Student: The target is alpha-ribazole phosphatase from Oxalobacteraceae.

Target sequence: MRLHLVRHPKPSIPGDAGEVCYGSTDLTVSDHENVRVLGLLIQVLPTKAPAILFSSPLQRCAALARQLSEERHWPAPTFDARLAELDFGYWEMQRWSNIPRPEIDAWANAMVDYRPGGGESVTQMAVRVGEFYRDLQQRASERQPQSEEVIVMCHAGTIRLLLACQKICPRPADLFNRTVIVKIAQQAAGTPHAIGYGEVVSLSLE

Starting nanobody sequence: DVQLVESGGGLVQPGGSLRLSCAASESISGIELLAWYRQGPGEQRELVAVILRTGGLYYADSVKGRFTISRDNAKNMVYLLMSNLRPEDTAVYYCNRNRNVPWGQGTQVTVSS

Structure prediction before any mutation:
Amino acid sequence: MRLHLVRHPKPSIPGDAGEVCYGSTDLTVSDHENVRVLGLLIQVLPTKAPAILFSSPLQRCAALARQLSEERHWPAPTFDARLAELDFGYWEMQRWSNIPRPEIDAWANAMVDYRPGGGESVTQMAVRVGEFYRDLQQRASERQPQSEEVIVMCHAGTIRLLLACQKICPRPADLFNRTVIVKIAQQAAGTPHAIGYGEVVSLSLE
Amino acid sequence: DVQLVESGGGLVQPGGSLRLSCAASESISGIELLAWYRQGPGEQRELVAVILRTGGLYYADSVKGRFTISRDNAKNMVYLLMSNLRPEDTAVYYCNRNRNVPWGQGTQVTVSS
Repeated sequence: MRLHLVRHPKPSIPGDAGEVCYGSTDLTVSDHENVRVLGLLIQVLPTKAPAILFSSPLQRCAALARQLSEERHWPAPTFDARLAELDFGYWEMQRWSNIPRPEIDAWANAMVDYRPGGGESVTQMAVRVGEFYRDLQQRASERQPQSEEVIVMCHAGTIRLLLACQKICPRPADLFNRTVIVKIAQQAAGTPHAIGYGEVVSLSLE
Repeated sequence: DVQLVESGGGLVQPGGSLRLSCAASESISGIELLAWYRQGPGEQRELVAVILRTGGLYYADSVKGRFTISRDNAKNMVYLLMSNLRPEDTAVYYCNRNRNVPWGQGTQVTVSS
């Protein structure tokens, strides 16, 4: 199975979106930005219809997934709430510079168990993203060895967690005891690479 | 796959106009999306304009208001009308539709005083 992970386009926020904390807030994307990302995706995504087009239900992913499906005559998107970004609780829609320094430091030092803004910890997100990944592993293991294409419209945090799942748990056996979940969360939190708007990260499932 | 051939480049003075053409070897009426790209000297290839099958449009900020992408399905042609050209528009221009289509030779646009 070949998995293509797509980060949503740049959300419409007054000022610089990179300066604002958002995760569970259901931000929209302009039509112009969606078409820009579609133009990037034609150079990266396969030309044949995927077996499944998954998407986070958040509008910034869902709108892109629907438009891609319509443009390519692909299957309608399958929405899965487990793909949603980290919930930052009361940090949501605040400027990063306005979040109290002790809370930022608590998140940086506690890493995967701290709940930014009282929302989700990275460990809690790793549970739900890991369950999605396990379902894909089970689908891949139930088929003969053949290349199946799957597309996932999601978020930077979701992509990092899916990559961590592949690295730490390449097979579906012994899925997701507490120790494995924490390792997945730590691996994702330790990944320094920025994932750009409309960037595609591809991986193989065995 | 469809072959795409770029043409219509040339030498032009600042403020001038050119129309680039992208000819397809087969019908484009079912083509989902078509895009123009450019690569300046020592630069990476950048997205310039997009036209969707459904009519959606994108233009890079550097060309917005000066460039117009259009398609003619009957002639199997996509056009990039470039007006008010600037020296920084100097590049090789490419069209493409998907990752399976190899990049063509492009068409050179040179804007110099």

All structures and effects on binding discussed here are computed rather than measured.

The first candidate carries N98D in the binder's CDR3. How does it fare?

Tutor: It is predicted to impair binding severely. Binder N98 rests against target T47, and with aspartate there is no reliable bound pose. The side chains are similar in size, so the added negative charge or the lost amide may be responsible. The starting design remains the reference for comparison.

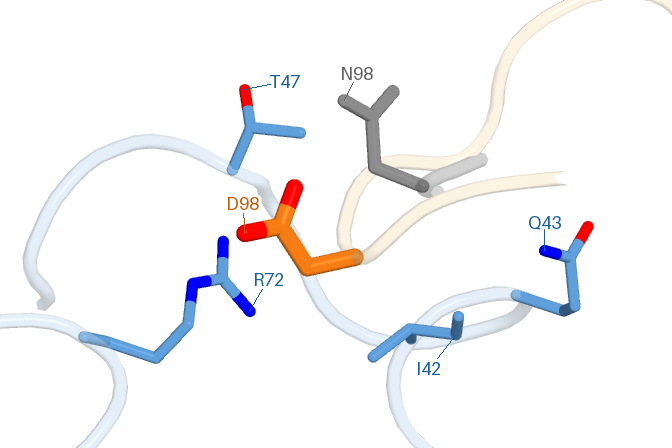
Binder edit N98D is overlaid on the reference pose, with the old side chain gray, the new one orange, and target I42, Q43, T47 and R72 blue. The close-ups each come from a single predicted structure, whose polar contacts are dashed; the text counts only contacts that most of the models share.

Student: What about R97P/R99F, also in CDR3?

Tutor: Computed binding goes down. Binder R97 only grazes target I42 and Q43, whereas R99 lies along target Q43 through P46 and hydrogen-bonds to the backbones of I42 and V44. The candidate cannot be placed with confidence. Proline might distort the loop and phenylalanine lacks arginine's polar tip, but their effects cannot be separated.

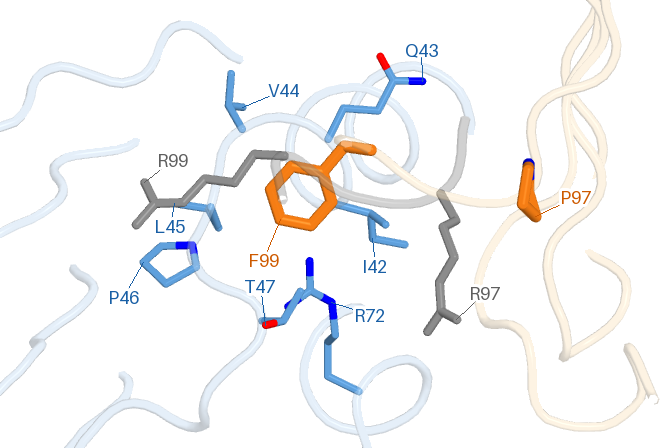
Binder edits R97P/R99F are shown with target I42 through T47 and R72.

Student: And E32S in CDR1?

Tutor: That is a large predicted loss. Binder E32 sits against target E71 and R72, forming a salt bridge with the arginine. Serine is short and neutral, so it cannot supply that pairing, and the pose becomes uncertain.

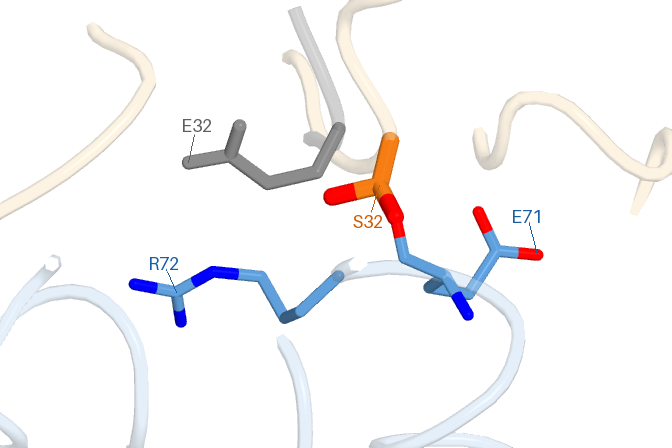
Binder edit E32S is shown beside target E71 and R72.

Student: What does E32T do?

Tutor: It too is expected to hurt badly, and no dependable pose emerges. Threonine adds a methyl group compared with serine, but still lacks glutamate's reach and charge, which target R72 appears to favor.

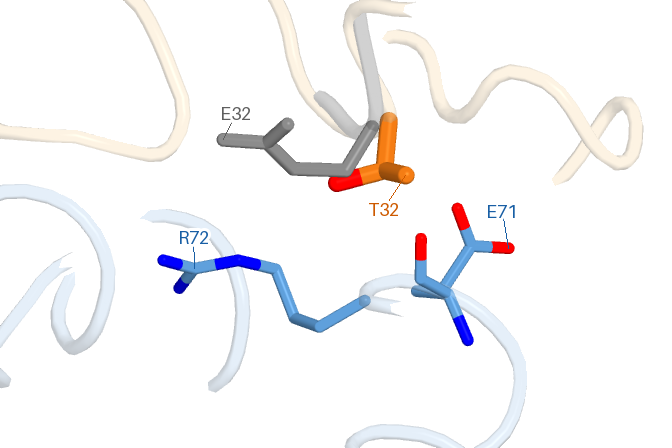
Binder edit E32T is overlaid on the reference pose near target E71 and R72.

Student: Suppose a CDR2 edit joins the aspartate, giving L52F/N98D?

Tutor: This is expected to be a much weaker binder. Binder L52 nestles against target V35, L38 and E71, where a phenyl ring might be too bulky, though the new pose is too uncertain to tell. Since N98D, beside target T47, already brings a large predicted loss alone, the effect of L52F stays unknown.

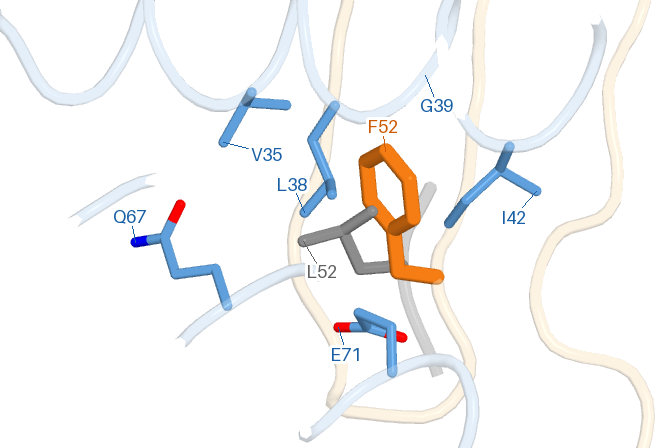
Binder edit L52F is shown among target V35, L38, G39, I42, Q67 and E71.

Student: How about R99Y?

Tutor: Computed binding falls sharply, with no trustworthy pose. Binder R99 follows the end of a target helix into a loop, donating a hydrogen bond to the backbone of V44. A rigid aromatic ring probably cannot reproduce that fit.

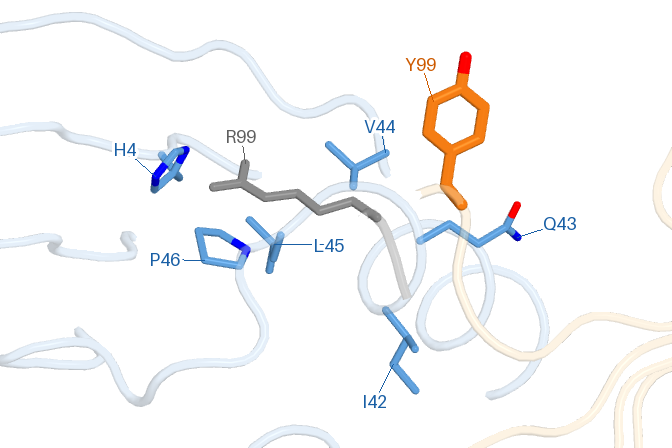
Binder edit R99Y is shown with target H4 and I42 through P46.

Student: And a small side chain there, R99S?

Tutor: It is predicted to impair binding, though less than tyrosine. Again the placement is unreliable. Serine is too short to cover target Q43 through P46, which suggests that avoiding a ring is not enough: arginine's length and hydrogen bonding seem to matter.

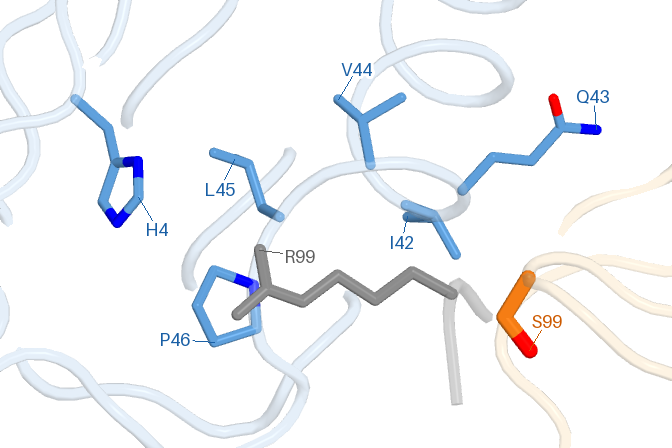
Binder edit R99S is shown with target H4 and I42 through P46.

Student: What happens with Y58G in CDR2?

Tutor: The result is a predicted loss. Binder Y58 lies against H32, V35 and R36 on a target helix. Glycine removes that packing surface and may loosen the backbone, and no convincing complex is found.

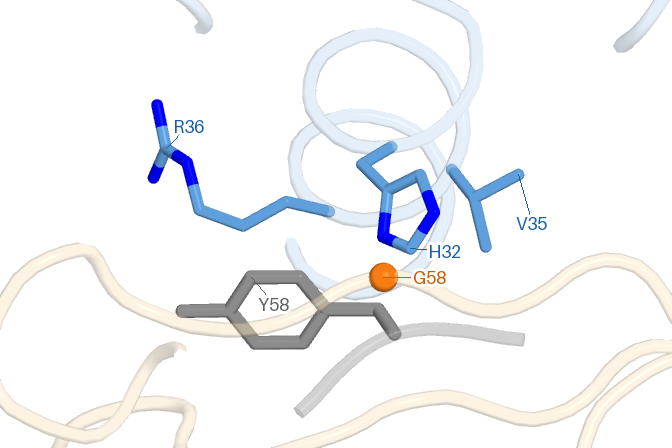
Binder edit Y58G is shown against target H32, V35 and R36.

Student: What if the edit is Y58H?

Tutor: Computed binding drops steeply, and the pose is unresolved. Histidine's smaller, more polar ring may suit target H32, V35 and R36 poorly. Lost packing alone does not explain why it fares worse than glycine.

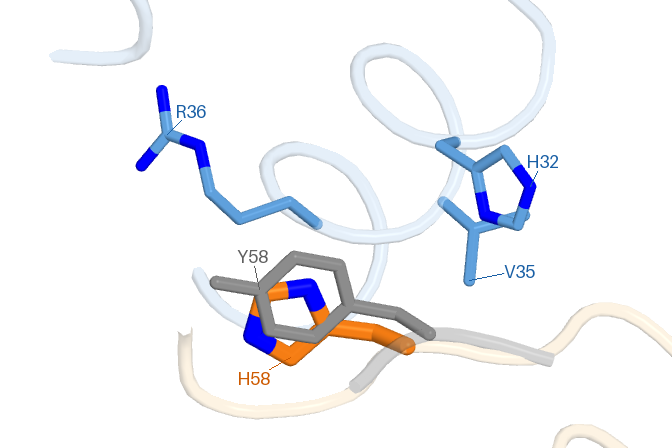
Binder edit Y58H is shown against target H32, V35 and R36.

Student: How does S29A/N100D, in CDR1 and CDR3, compare?

Tutor: It is predicted to improve binding and becomes the reference. Binder position 29 has no persistent target contact before or after, while D100 keeps the hydrogen bond that N100 makes to target T47. A carboxylate may accept that bond more strongly, but neither edit is tested alone, so the credit belongs to the pair.

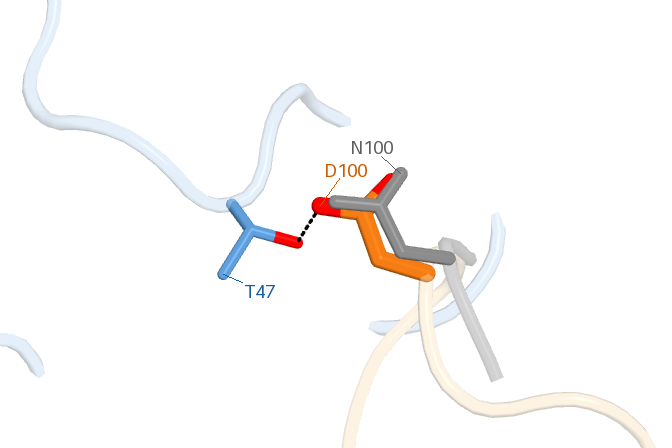
Binder edit N100D is shown beside target T47.

Student: On that background, what does L57W in CDR2 do?

Tutor: It is expected to hurt, so leucine stays. Binder L57 only brushes target H32 and V35. W57 presses against H32 and hydrogen-bonds to it through its own backbone, but binder Y59 loses its backbone bond to that same histidine. The new contact may simply displace a more useful one.

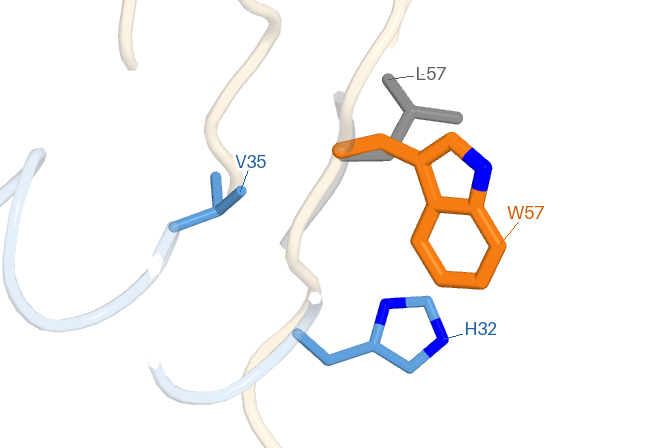
Binder edit L57W is shown near target H32 and V35.

Student: And V101T in CDR3?

Tutor: Computed binding goes up, and V101T joins S29A/N100D in the reference. Neither valine nor threonine touches the target consistently, so contacts do not explain the gain. Swapping a methyl for a hydroxyl might suit the loop's shape or its exposure to water.

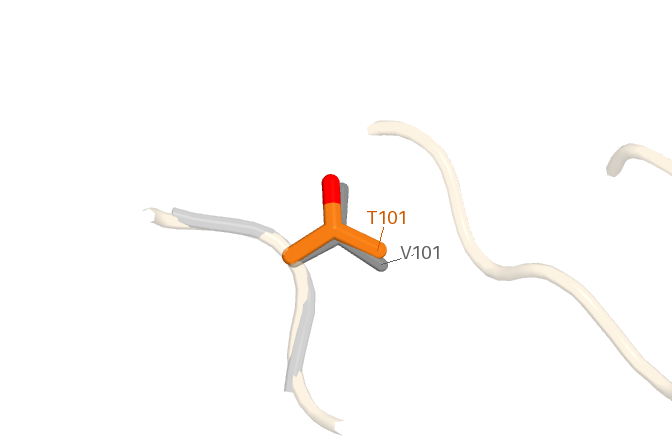
Binder edit V101T is shown with no target residue close enough to draw.

Student: What comes of E32Y/N98L?

Tutor: A large predicted loss, with no credible pose. Tyrosine gives up the salt bridge to target R72, while leucine puts a hydrocarbon in place of the amide beside target T47. Either edit, or both, could be responsible.

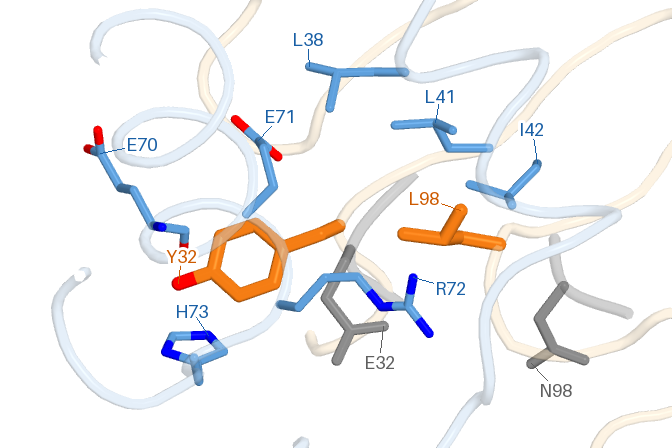
Binder edits E32Y/N98L are overlaid on the reference pose near target L38, L41, I42 and E70 through H73.

Student: How does Y58E fare?

Tutor: It is predicted to impair binding greatly. Glutamate could in principle pair with target R36, but no reliable pose supports that. Taken with glycine and histidine, it suggests that target H32, V35 and R36 prefer tyrosine's broad aromatic face.

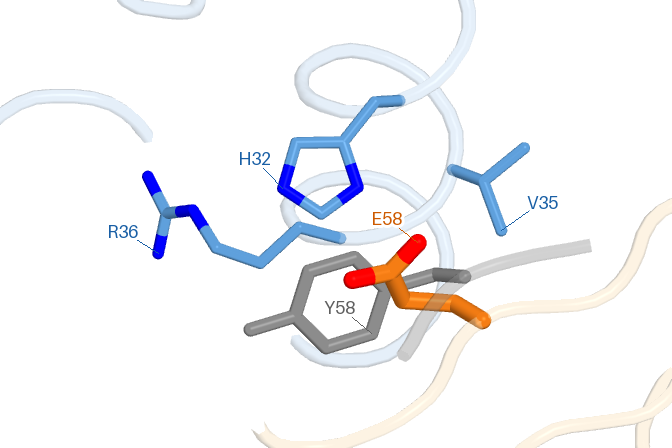
Binder edit Y58E is shown against target H32, V35 and R36.

Student: What about L34A in CDR1?

Tutor: This candidate is expected to be a much stronger binder, and it becomes the reference. Binder position 34 makes no lasting target contact with either side chain, but contacts shift elsewhere. The backbone of binder L33 gains a hydrogen bond to target E71, while binder R53 gains one to the E71 backbone and settles against target H73. Meanwhile, binder T54 loses its packing against E71, and binder R99 loses a hydrogen bond to the backbone of target L45. The smaller side chain may let CDR1 and CDR2 seat differently around E71.

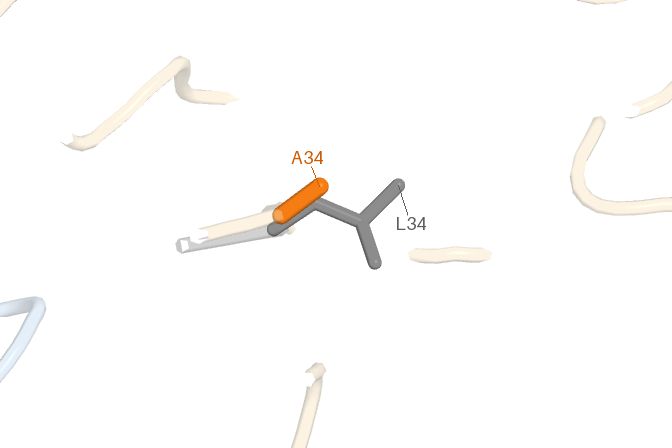
Binder edit L34A is shown with no target residue close enough to draw.

Student: And T54N/R99F, in CDR2 and CDR3?

Tutor: Computed binding goes far down, so the reference stands. Binder T54 hydrogen-bonds to target E71 through both backbone and side chain, and R99 holds the target stretch from I42 to P46. The candidate has no well-defined pose. The loss fits the other replacements of R99, but T54N may contribute too.

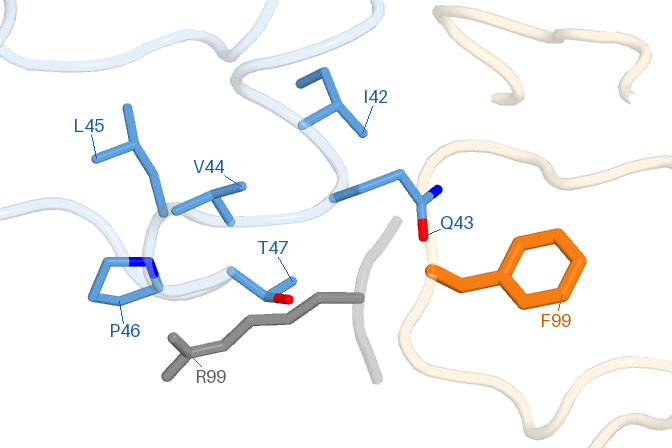
Binder edit R99F is overlaid on the reference pose beside target I42 through T47.

Student: Which design comes out best overall?

Tutor: The one carrying S29A/L34A/N100D/V101T, with a confidently modelled interface and a large predicted gain over the start.

Final sequence: DVQLVESGGGLVQPGGSLRLSCAASESIAGIELAAWYRQGPGEQRELVAVILRTGGLYYADSVKGRFTISRDNAKNMVYLLMSNLRPEDTAVYYCNRNRDTPWGQGTQVTVSS

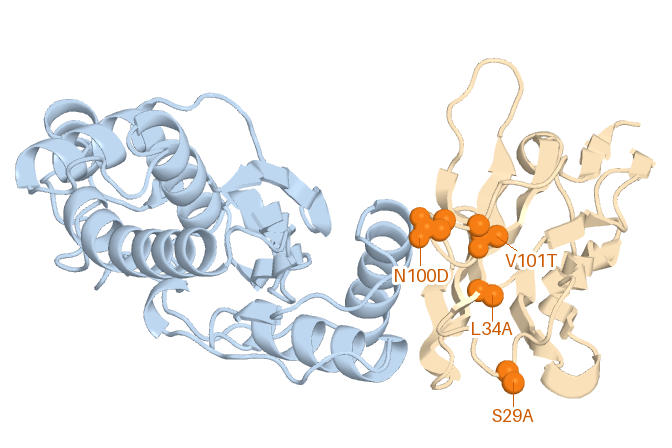
The final complex is shown with the target pale blue, the binder pale orange, and the S29A/L34A/N100D/V101T side chains as orange spheres.

Student: So what does this target want from a binder?

Tutor: The predictions favor a long acidic side chain at binder position 32 for target R72, tyrosine at 58 for target H32, V35 and R36, and arginine at 99 for the backbone around target V44. Beside target T47, they favor neutral asparagine at binder position 98 but accommodate aspartate at 100, whose predicted gain is seen only together with S29A.

In the modelled complex, binder L33, L47, V50 and L52 supply hydrophobic side chains along the target helix bearing V35, L38, L40 and I42. Binder L33, R53 and T54 hydrogen-bond to target E71, while framework Y37 and W103 meet target Q43. These roles rest on the structure, since no edit isolates them.

The predictions argue against neutralizing binder E32, replacing Y58 or R99, adding negative charge at 98, or placing tryptophan at 57. They favor keeping the main contacts and adjusting nearby binder positions that make no steady contact themselves, with a small alanine at 34 and a polar threonine at 101.